# Notebook: refitting a nanobody on an archaeal ribosomal-protein-family domain

The target is the ribosomal protein eL8/eL30/eS12/Gadd45 domain-containing protein from a Candidatus Woesearchaeota archaeon. The nanobody covers a patch running from the end of a helix (Arg43, Leu47, Ser50) through an acidic loop (Asp51, Glu52, Val53) into a strand (Lys54 to Ile58) and on to Asp59, with Ile34 on a neighboring strand. The patch thus offers a greasy pocket around Leu47 and Ile55, a negatively charged loop, and a strand edge with free backbone groups.

Structures and predicted binding alike come from computation, not from experiment.

Target sequence: MKELKSLIEKGQVTVGTDLTLKNLRLGKIEKVLITKNCPADVREEILRFSDEVKIEQIDKTNIELGTICKKPYAISIIGYLKEK

Starting nanobody: QVQLVESGGGLVQAGDSLRLSCAASGRNFSIHDMGWFRQALGKEREFVAVIKSDDGSTYYTDSVKGRFTISRDNAKNTVYLQMNSLKPEDTAVYYCARAILTITTPNVREEDYKYWGQGTQVTVSS

Backbone model:
């Protein structure tokens, strides 16, 4: 988790639902983090990729994840991009 | 399509050991947490053990700690349950299960698992 700020700065992750889902559909994501309070409909969409992509639920709220990422808004989802 | 097939069950005496195997089909075995559950006659299915995909850490229900060991072989798409010092109370049908996602806390609830094997009977006589 502490590497997450560095990965964001390097453009190695997607932040938020729409961008993460877009990249999941393109096959560019190797792992997804979701918060424990991720909305149920979003969670269901992410779980459709569970056979292909590792999906981890962390013991953090979306407010807490936003703070870890040094953002002034809540973040429910982070996507880790595959290496080129 | 994911299929889980348990094997290794049987009739043993109290104090004996038994090793269960679960062969998983499908892709990406190594990215999924795997668990064992058991159901004794007339009881609800209960959690036994889980092995996490991320760091290989394991978690056990209290009644089997120190006696049972869960392990996995990602090259063979197989998860194992080594059961030592078996007791009559361990008599049950043992089920292998695959979790849908990884949770920071152990996946100890049935609802954390979507894919289930058909089970293998373990009977421990006194």
């Amino acid at each position: 988790m502490k590497e997450l700020k560095s990965l964001i700065e390097k453009g190695q992750v997607t932040v938020g639902t729409d961008l993460t889902l877009k990249n999941l559909r393109l096959g560019k994501i190797e792992k997804v983090l979701i918060t424990k309070n991720c909305p149920a409909d979003v969670r269901e969409e992410i779980l459709r990729f569970s056979d292909e992509v590792k999906i981890e639920q962390i013991d953090k709220t979306n407010i807490e994840l936003g703070t870890i990422c040094k953002k002034p808004y809540a973040i429910s989802i982070i996507g880790y991009l595959k290496e080129k | 399509q994911v299929q889980l097939v348990e094997s290794g069950g049987g009739l043993v005496q109290a104090g004996d050991s038994l090793r269960l195997s679960c062969a998983a089909s499908g892709r990406n075995f190594s990215i999924h947490d795997m668990g064992w559950f058991r159901q004794a006659l007339g009881k609800e299915r209960e959690f036994v053990a889980v092995i996490k995909s991320d760091d290989g850490s394991t978690y056990y229900t209290d009644s089997v700690k120190g006696r049972f060991t869960i392990s996995r072989d990602n090259a063979k798409n197989t998860v194992y349950l080594q059961m030592n010092s078996l007791k009559p109370e361990d008599t049950a049908v043992y089920y292998c299960a695959r979790a849908i996602l990884t949770i920071t806390t152990p996946n100890v609830r049935e609802e954390d698992y979507k894919y289930w094997g058909q089970g293998t009977q373990v009977t421990v006589s006194s």

Residues are numbered sequentially along each chain. In the starting model, the binder's CDR1 met the loop: the Asn28 and His32 side chains hydrogen-bonded to the backbones of Asp51 and Ser50, and Ile31 lay against Val53 and Lys54. In CDR3, Arg98 formed a salt bridge with Asp51, Ile100 and Leu101 sat on the greasy pocket, and Thr102 and Thr104 paired with the strand, backbone to backbone. This design was the first reference.

## Step 1: Ile31 to Glu

Ile31, in CDR1, rested on the target's Val53 and Lys54. The replacement put a negative charge there. Predicted affinity fell, and the reference was kept. The model of the variant was too uncertain to give contacts. A likely reason is that a charged side chain gives up the greasy contact with Val53 and sits close to the acidic Asp51 and Glu52.

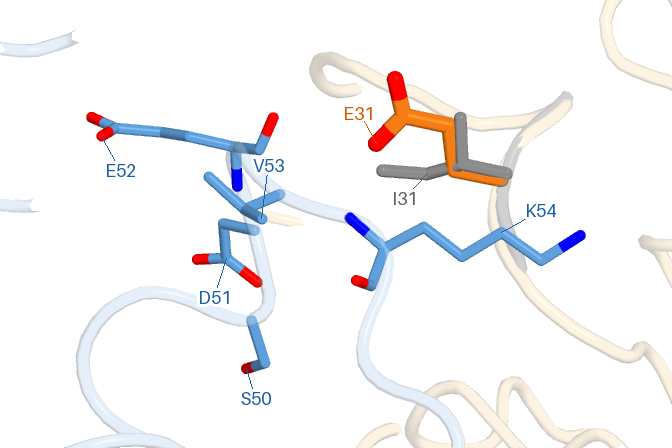
Ile31 to Glu, laid onto the earlier design's pose, near target residues Asp51, Val53 and Lys54; old side chain gray, new one orange, target residues blue. Each close-up shows one of several predicted models, with close polar atoms joined by dashes; the description keeps to bonds found in a majority of the models.

## Step 2: His32 to Arg with Tyr115 to Lys

Binder His32 hydrogen-bonded to the backbone of Ser50 and lay against Asp51; Tyr115, late in CDR3, only grazed Asp51. Both replacements brought in long, basic side chains. The pair came out behind in the prediction, so the reference stood. Positive charge near Asp51 might have been expected to help, but no dependable model was available to show why it did not, and the two changes cannot be separated.

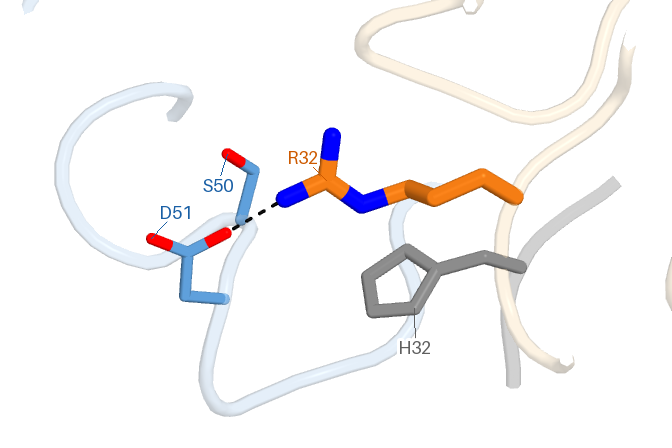
His32 to Arg, with target residues Ser50 and Asp51.

## Step 3: Ser53 to Lys

Ser53, in CDR2, made only slight contact with the target's Lys54. The replacement was predicted to be deleterious and was not carried forward. Its contacts could not be read with confidence, but placing one lysine beside another probably brought like charges together.

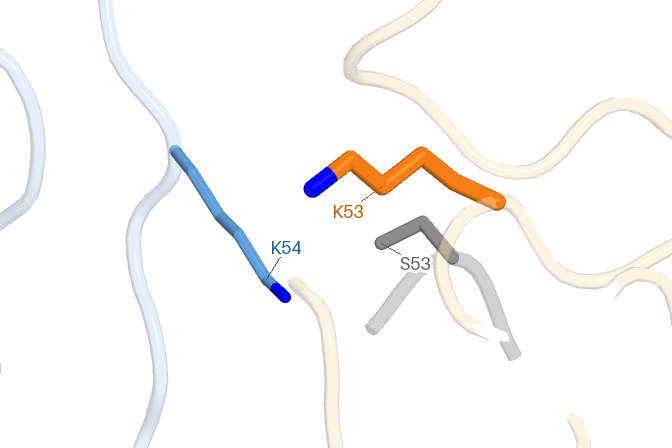
Ser53 to Lys, with target residue Lys54.

## Step 4: Leu101 to Ile

Leu101, in CDR3, sat against Leu47 and Ile55 of the target. Replacing it with its isomer left predicted binding about the same, and the reference was retained. Ile101 leaned on Ile34, Ile55, Glu56 and Gln57 but no longer on Leu47. The new contacts may simply have offset the lost one, since both side chains are greasy and of equal size.

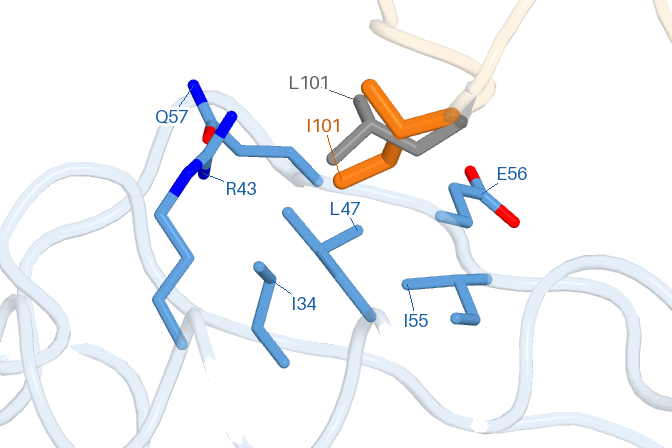
Leu101 to Ile, with target residues Ile34, Leu47, Ile55 and Gln57.

## Step 5: Asp54 to Asn

Asp54, in CDR2, lay at the fringe of the interface, just reaching the target's Lys54. The replacement removed its negative charge while keeping its size. It was predicted to be close to neutral, and the reference did not change. Asn54 touched Lys54 as lightly as before, while Leu101 gained contact with Gln57. The charge at this position was probably contributing little.

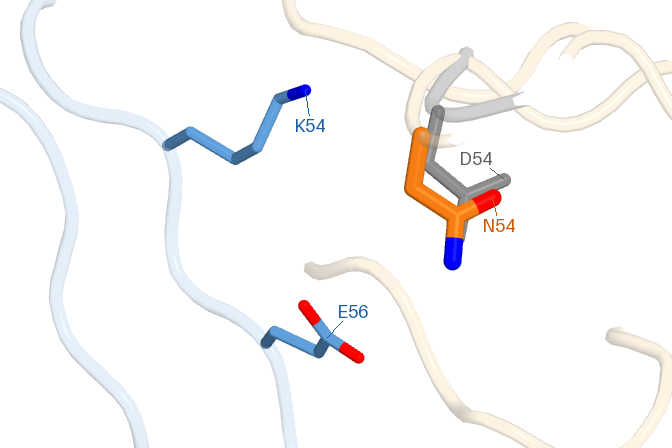
Asp54 to Asn, with target residues Lys54 and Glu56.

## Step 6: Tyr115 to Ile

Tyr115 still had only its slight contact with Asp51. This time the replacement was greasy, and it was made alone. Predicted affinity was essentially unchanged, and the reference stayed. Ile115 had no lasting contact with the target. Elsewhere, the Ser53 backbone gained a hydrogen bond to Lys54 and Thr105 met Asp59, but binder Arg109 came near the target's Arg43, a pairing of like charges. These shifts may have roughly canceled.

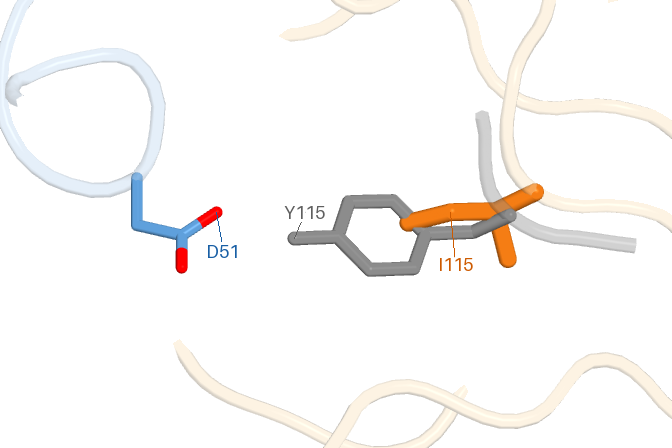
Tyr115 to Ile, with target residue Asp51.

## Step 7: Ile31 to Val

Ile31 was again in place against Val53 and Lys54. The replacement kept the greasy character but made the side chain shorter. In the prediction it came out behind, and Ile31 was kept. No reliable contacts were available for Val31. The smaller side chain may fill the space beside Val53 less well.

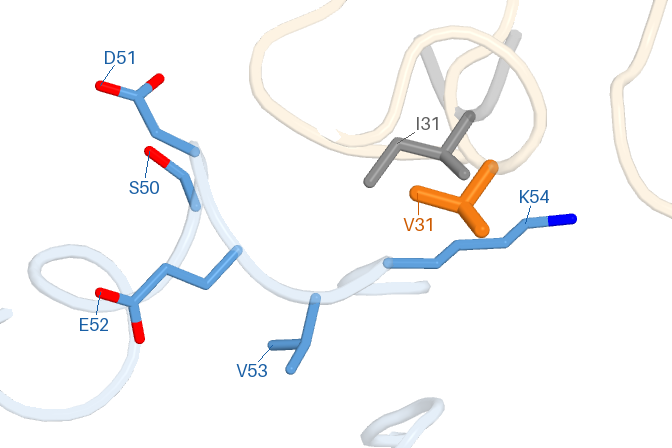
Ile31 to Val, with target residues Asp51, Val53 and Lys54.

## Step 8: Asn28 to Arg with Ile31 to Val

The Asn28 side chain hydrogen-bonded to the backbone of Asp51, and Ile31 held its usual place. Here the shortened residue 31 was combined with a positive charge at 28, facing the acidic loop. Predicted binding was reduced, and neither change was kept. The model was again too unsure to interpret. Val31 had already been unfavorable alone, so the result says little about Arg28 except that it did not rescue the pair.

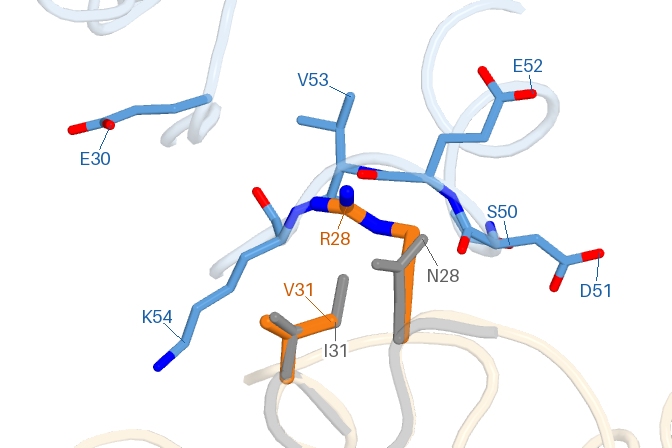
Asn28 to Arg and Ile31 to Val, laid onto the earlier design's pose, with target residues Asp51, Glu52, Val53 and Lys54.

## Step 9: Leu101 to Met

Leu101 once more started from Leu47 and Ile55. Methionine is also greasy, but longer and more flexible. Predicted affinity rose, and the Met101 design became the new reference. Met101 kept both contacts and added Ile34 and Gln57. Its reach and flexibility probably let it follow the pocket more fully.

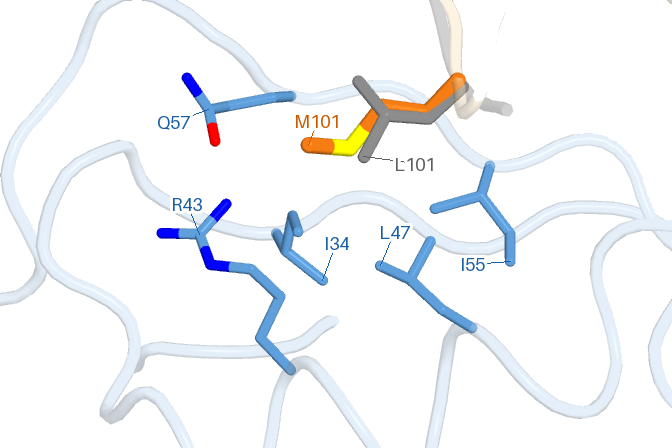
Leu101 to Met, with target residues Ile34, Leu47, Ile55 and Gln57.

## Step 10: Tyr115 to Ile, beside Met101

In the new reference, Tyr115 made a hydrogen bond to Asp51 rather than a glancing contact. The same replacement as in step 6 was tried in this setting. It was now predicted to be deleterious, and Tyr115 stayed. Ile115 made no steady contact with the target, and new contacts from Thr104 and Thr105 to Glu56, Ile58 and Asp59 did not make up the difference. Isoleucine's side chain cannot form that hydrogen bond, which probably explains the loss.

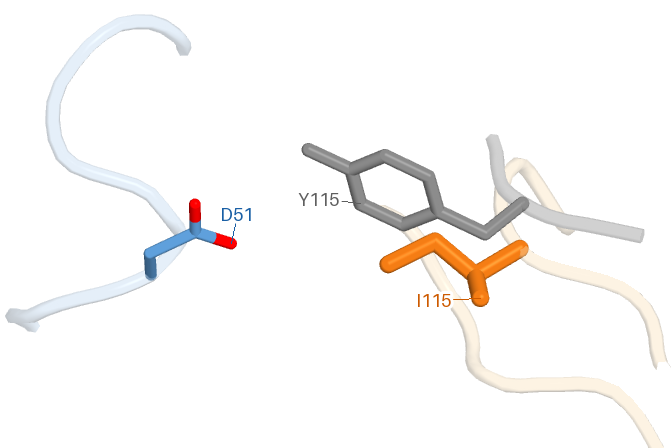
Tyr115 to Ile in the Met101 design, with target residue Asp51.

## Step 11: Ile103 to Leu with Asp112 to Glu

Ile103, in CDR3, only brushed Gln57, and Asp112 had no steady contact with the target. Both replacements were conservative. Together they came out ahead in the prediction, and both were carried forward. Leu103 now rested properly against Gln57, while Glu112 still touched nothing on the target. The contacts point toward residue 103, but the two changes were not tested apart.

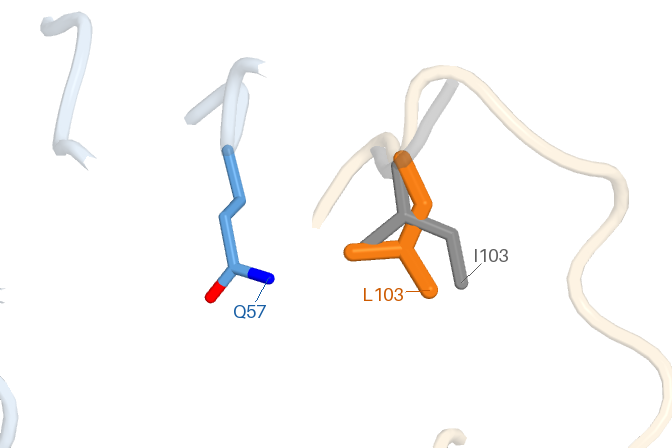
Ile103 to Leu, with target residue Gln57.

## Step 12: Asp54 to Trp

Asp54 still made its light contact with Lys54. The replacement set a large aromatic ring there. Predicted affinity fell sharply, and the reference was unchanged. Trp54 touched Lys54 no more than Asp54 had, while Thr102 lost its hydrogen bond to Lys54 and Thr104 its contact with Asp59. The bulk of the ring may have disturbed its surroundings without earning a contact of its own.

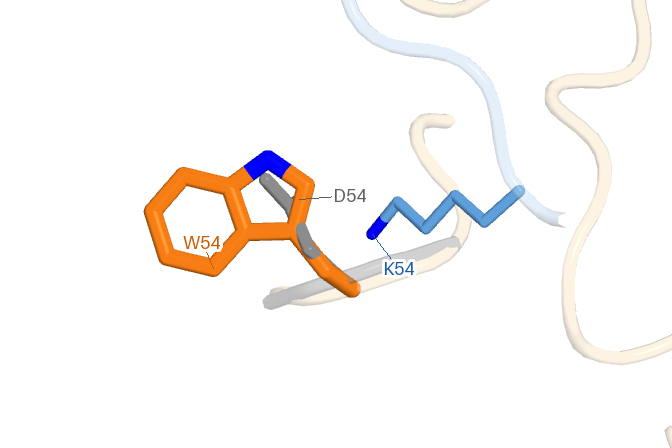
Asp54 to Trp, with target residue Lys54.

## Step 13: Ile100 to Met with Leu103 to Ile

Ile100 lay on Leu47, and Leu103 on Gln57. One replacement lengthened residue 100; the other returned residue 103 to its starting identity. Predicted binding was reduced, and neither was adopted. Met100 still met Leu47, but Ile103 fell back to a faint touch on Gln57, Met101 lost Ile34, and Thr102 lost its hydrogen bond to Lys54. The weaker contact at 103 may have contributed, though Met100 cannot be excluded as a cause.

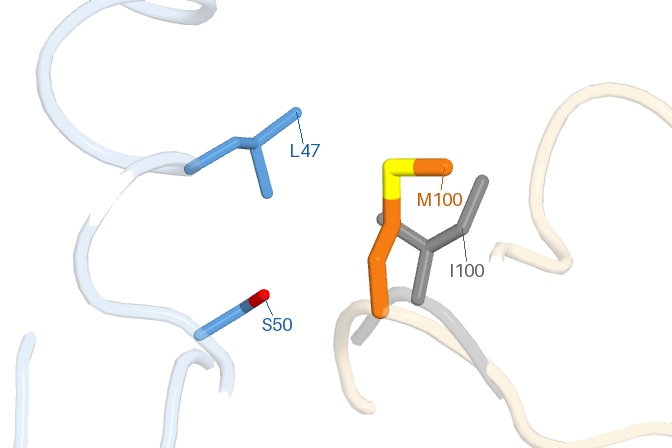
Ile100 to Met, with target residues Leu47 and Ser50.

## Step 14: Thr104 to Pro

Thr104, in CDR3, was resting against Asp59 at the far end of the strand. The replacement introduced proline, whose ring restricts the backbone. It was predicted to be beneficial and entered the reference. Pro104 made the same contact with Asp59, so contacts alone do not explain the gain. A stiffer, better-ordered loop is one possibility.

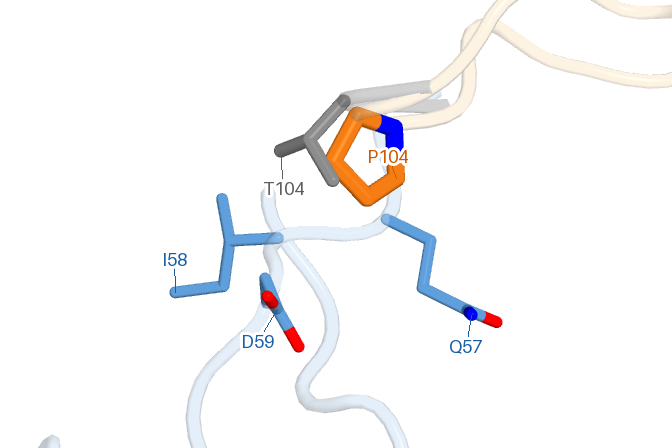
Thr104 to Pro, with target residues Gln57, Ile58 and Asp59.

## Step 15: Arg27 to Phe

Arg27, at the start of CDR1, formed a salt bridge with Glu52. The replacement gave up that charge for an aromatic ring. Predicted affinity rose again, and Phe27 was carried forward. Phe27 lay against Asp51. Nearby, Asn28 now paired backbone to backbone with Asp51 and met Glu52, as did Ile31, although His32 lost its contact with Asp51 and Lys114 its hydrogen bond to Ser50. The closer fit of Asn28 and Ile31 may have outweighed the lost salt bridge.

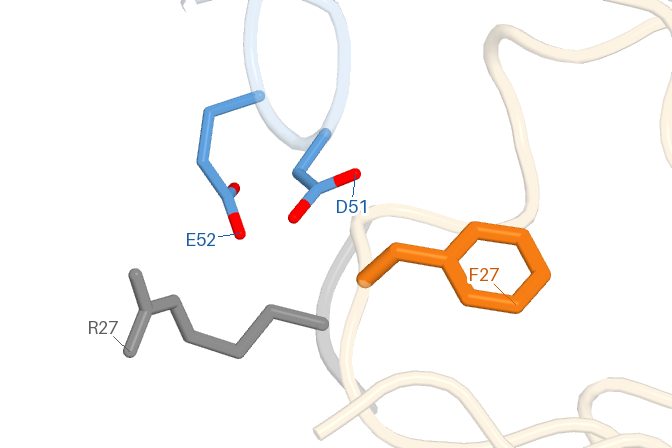
Arg27 to Phe, with target residues Asp51 and Glu52.

## Step 16: Thr102 to Tyr with Leu103 to Gln

Thr102 hydrogen-bonded to Lys54, paired with the backbones of Ile55 and Gln57, and lay against Glu56; Leu103 covered Gln57. The replacements made 102 large and aromatic and 103 polar. The pair came out far behind in the prediction, and both were dropped. Tyr102 kept the backbone pairing but lost the hydrogen bond to Lys54, and Gln103 hardly met Gln57. Hydrogen bonds from Ile31 and Ser53 to Lys54 also vanished. Tyrosine's bulk may have crowded the Lys54 region, but the two effects remain entangled.

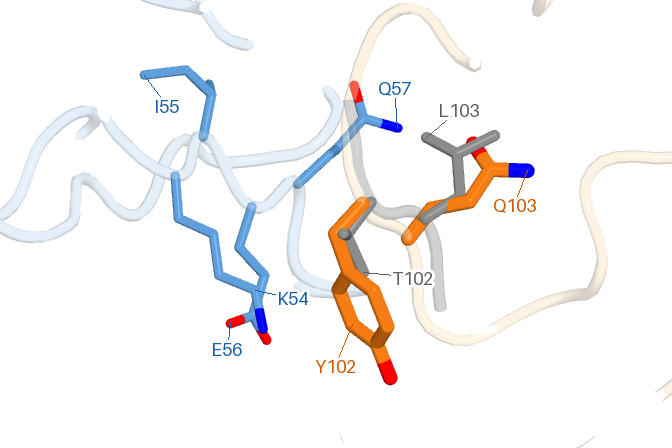
Thr102 to Tyr and Leu103 to Gln, with target residues Lys54, Ile55, Glu56 and Gln57.

## Step 17: Pro104 to Leu

Pro104 rested against Asp59. The replacement was greasy but lacked the ring that ties side chain to backbone. It was predicted to be strongly deleterious, and Pro104 remained. Leu104 still touched Asp59, so the contact list again does not account for the change. Lost rigidity is a plausible reason, in keeping with step 14.

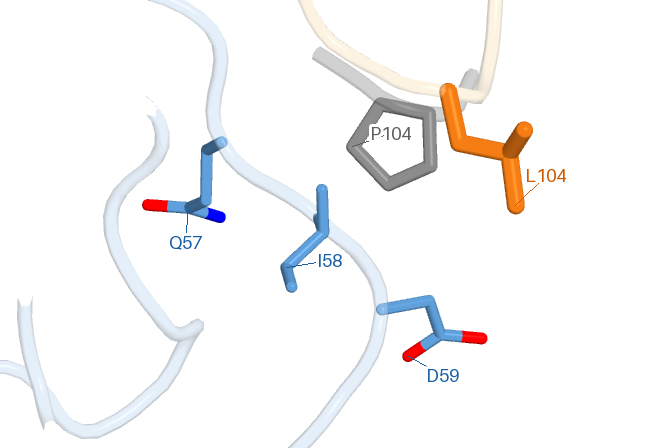
Pro104 to Leu, with target residues Gln57, Ile58 and Asp59.

## Step 18: Asn28 to His with Met101 to Val

Asn28 paired with the Asp51 backbone and met Glu52, while Met101 spanned Ile34, Arg43, Leu47 and Ile55. Histidine went in at 28 and a much shorter greasy side chain at 101. Predicted affinity fell, and the reference held. His28 kept both of its predecessor's contacts, whereas Val101 reached only Ile55. The shortened residue 101 is the likelier cause, though the two were not tried separately.

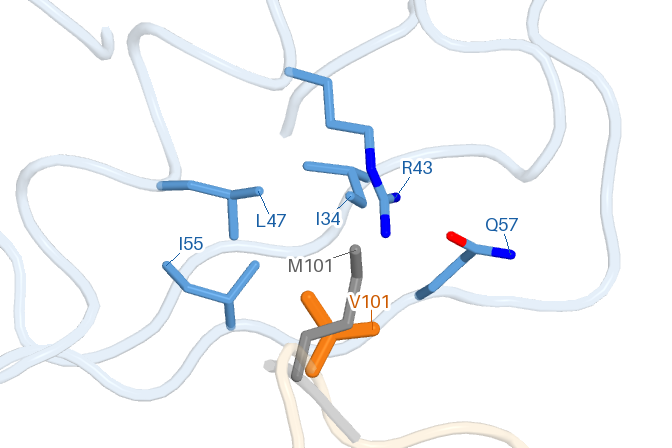
Met101 to Val, with target residues Ile34, Arg43, Leu47 and Ile55.

## Step 19: Met101 to Phe

Met101 again filled the pocket formed by Ile34, Arg43, Leu47 and Ile55. The replacement was greasy too, but bulky and rigid. Predicted binding was greatly reduced, and Met101 was kept. Phe101 held all four contacts and added Gln57, yet the Ile31 backbone and Thr102 both lost hydrogen bonds to Lys54. The stiff ring may fit only by pushing its neighbors out of place.

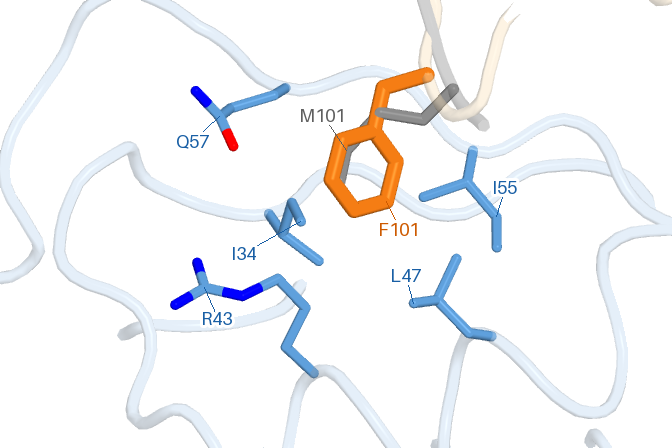
Met101 to Phe, with target residues Ile34, Arg43, Leu47, Ile55 and Gln57.

## The final design

The best design was the reference set at step 15. It carries Phe27, Met101, Leu103, Pro104 and Glu112, and its predicted affinity is far above that of the starting nanobody.

Final nanobody: QVQLVESGGGLVQAGDSLRLSCAASGFNFSIHDMGWFRQALGKEREFVAVIKSDDGSTYYTDSVKGRFTISRDNAKNTVYLQMNSLKPEDTAVYYCARAIMTLPTPNVREEEYKYWGQGTQVTVSS

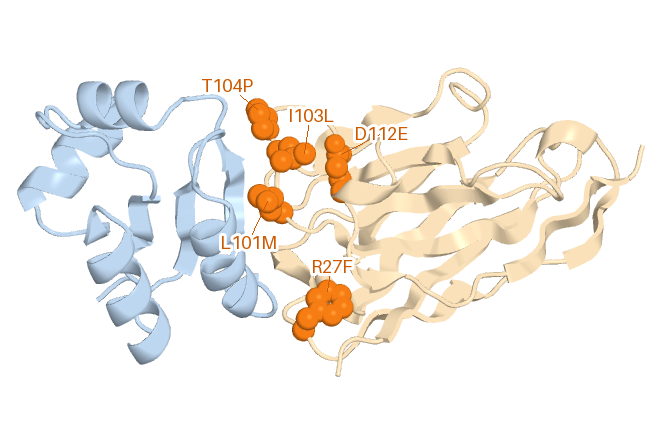
The whole final complex, target pale blue and binder pale orange, with side chains that differ from the start as orange spheres.

## What this target wants from a binder

The predictions favor a flexible, greasy side chain at 101, over Ile34, Leu47 and Ile55. Methionine did best; leucine and isoleucine were about equal to each other, phenylalanine was much worse, and valine was unfavorable in a pair.

Beside the acidic loop, they favor isoleucine at 31, with neither a charge nor a shorter side chain, and phenylalanine at 27 over arginine, even at the cost of a salt bridge. Tyr115 is worth keeping once it bonds to Asp51. Arg98, with its salt bridge to Asp51, was never varied, so its importance is only inferred.

Along the strand, a small Thr102 that can reach Lys54 looks preferable to a bulky tyrosine, and leucine suits 103, though both lessons come from paired changes. At 104, proline was favored over both threonine and leucine.

Around Lys54, the predictions advise against a lysine at 53 or a tryptophan at 54. More broadly, a replacement here should be judged by whether its neighbors keep their hydrogen bonds, as well as by the contacts it makes itself.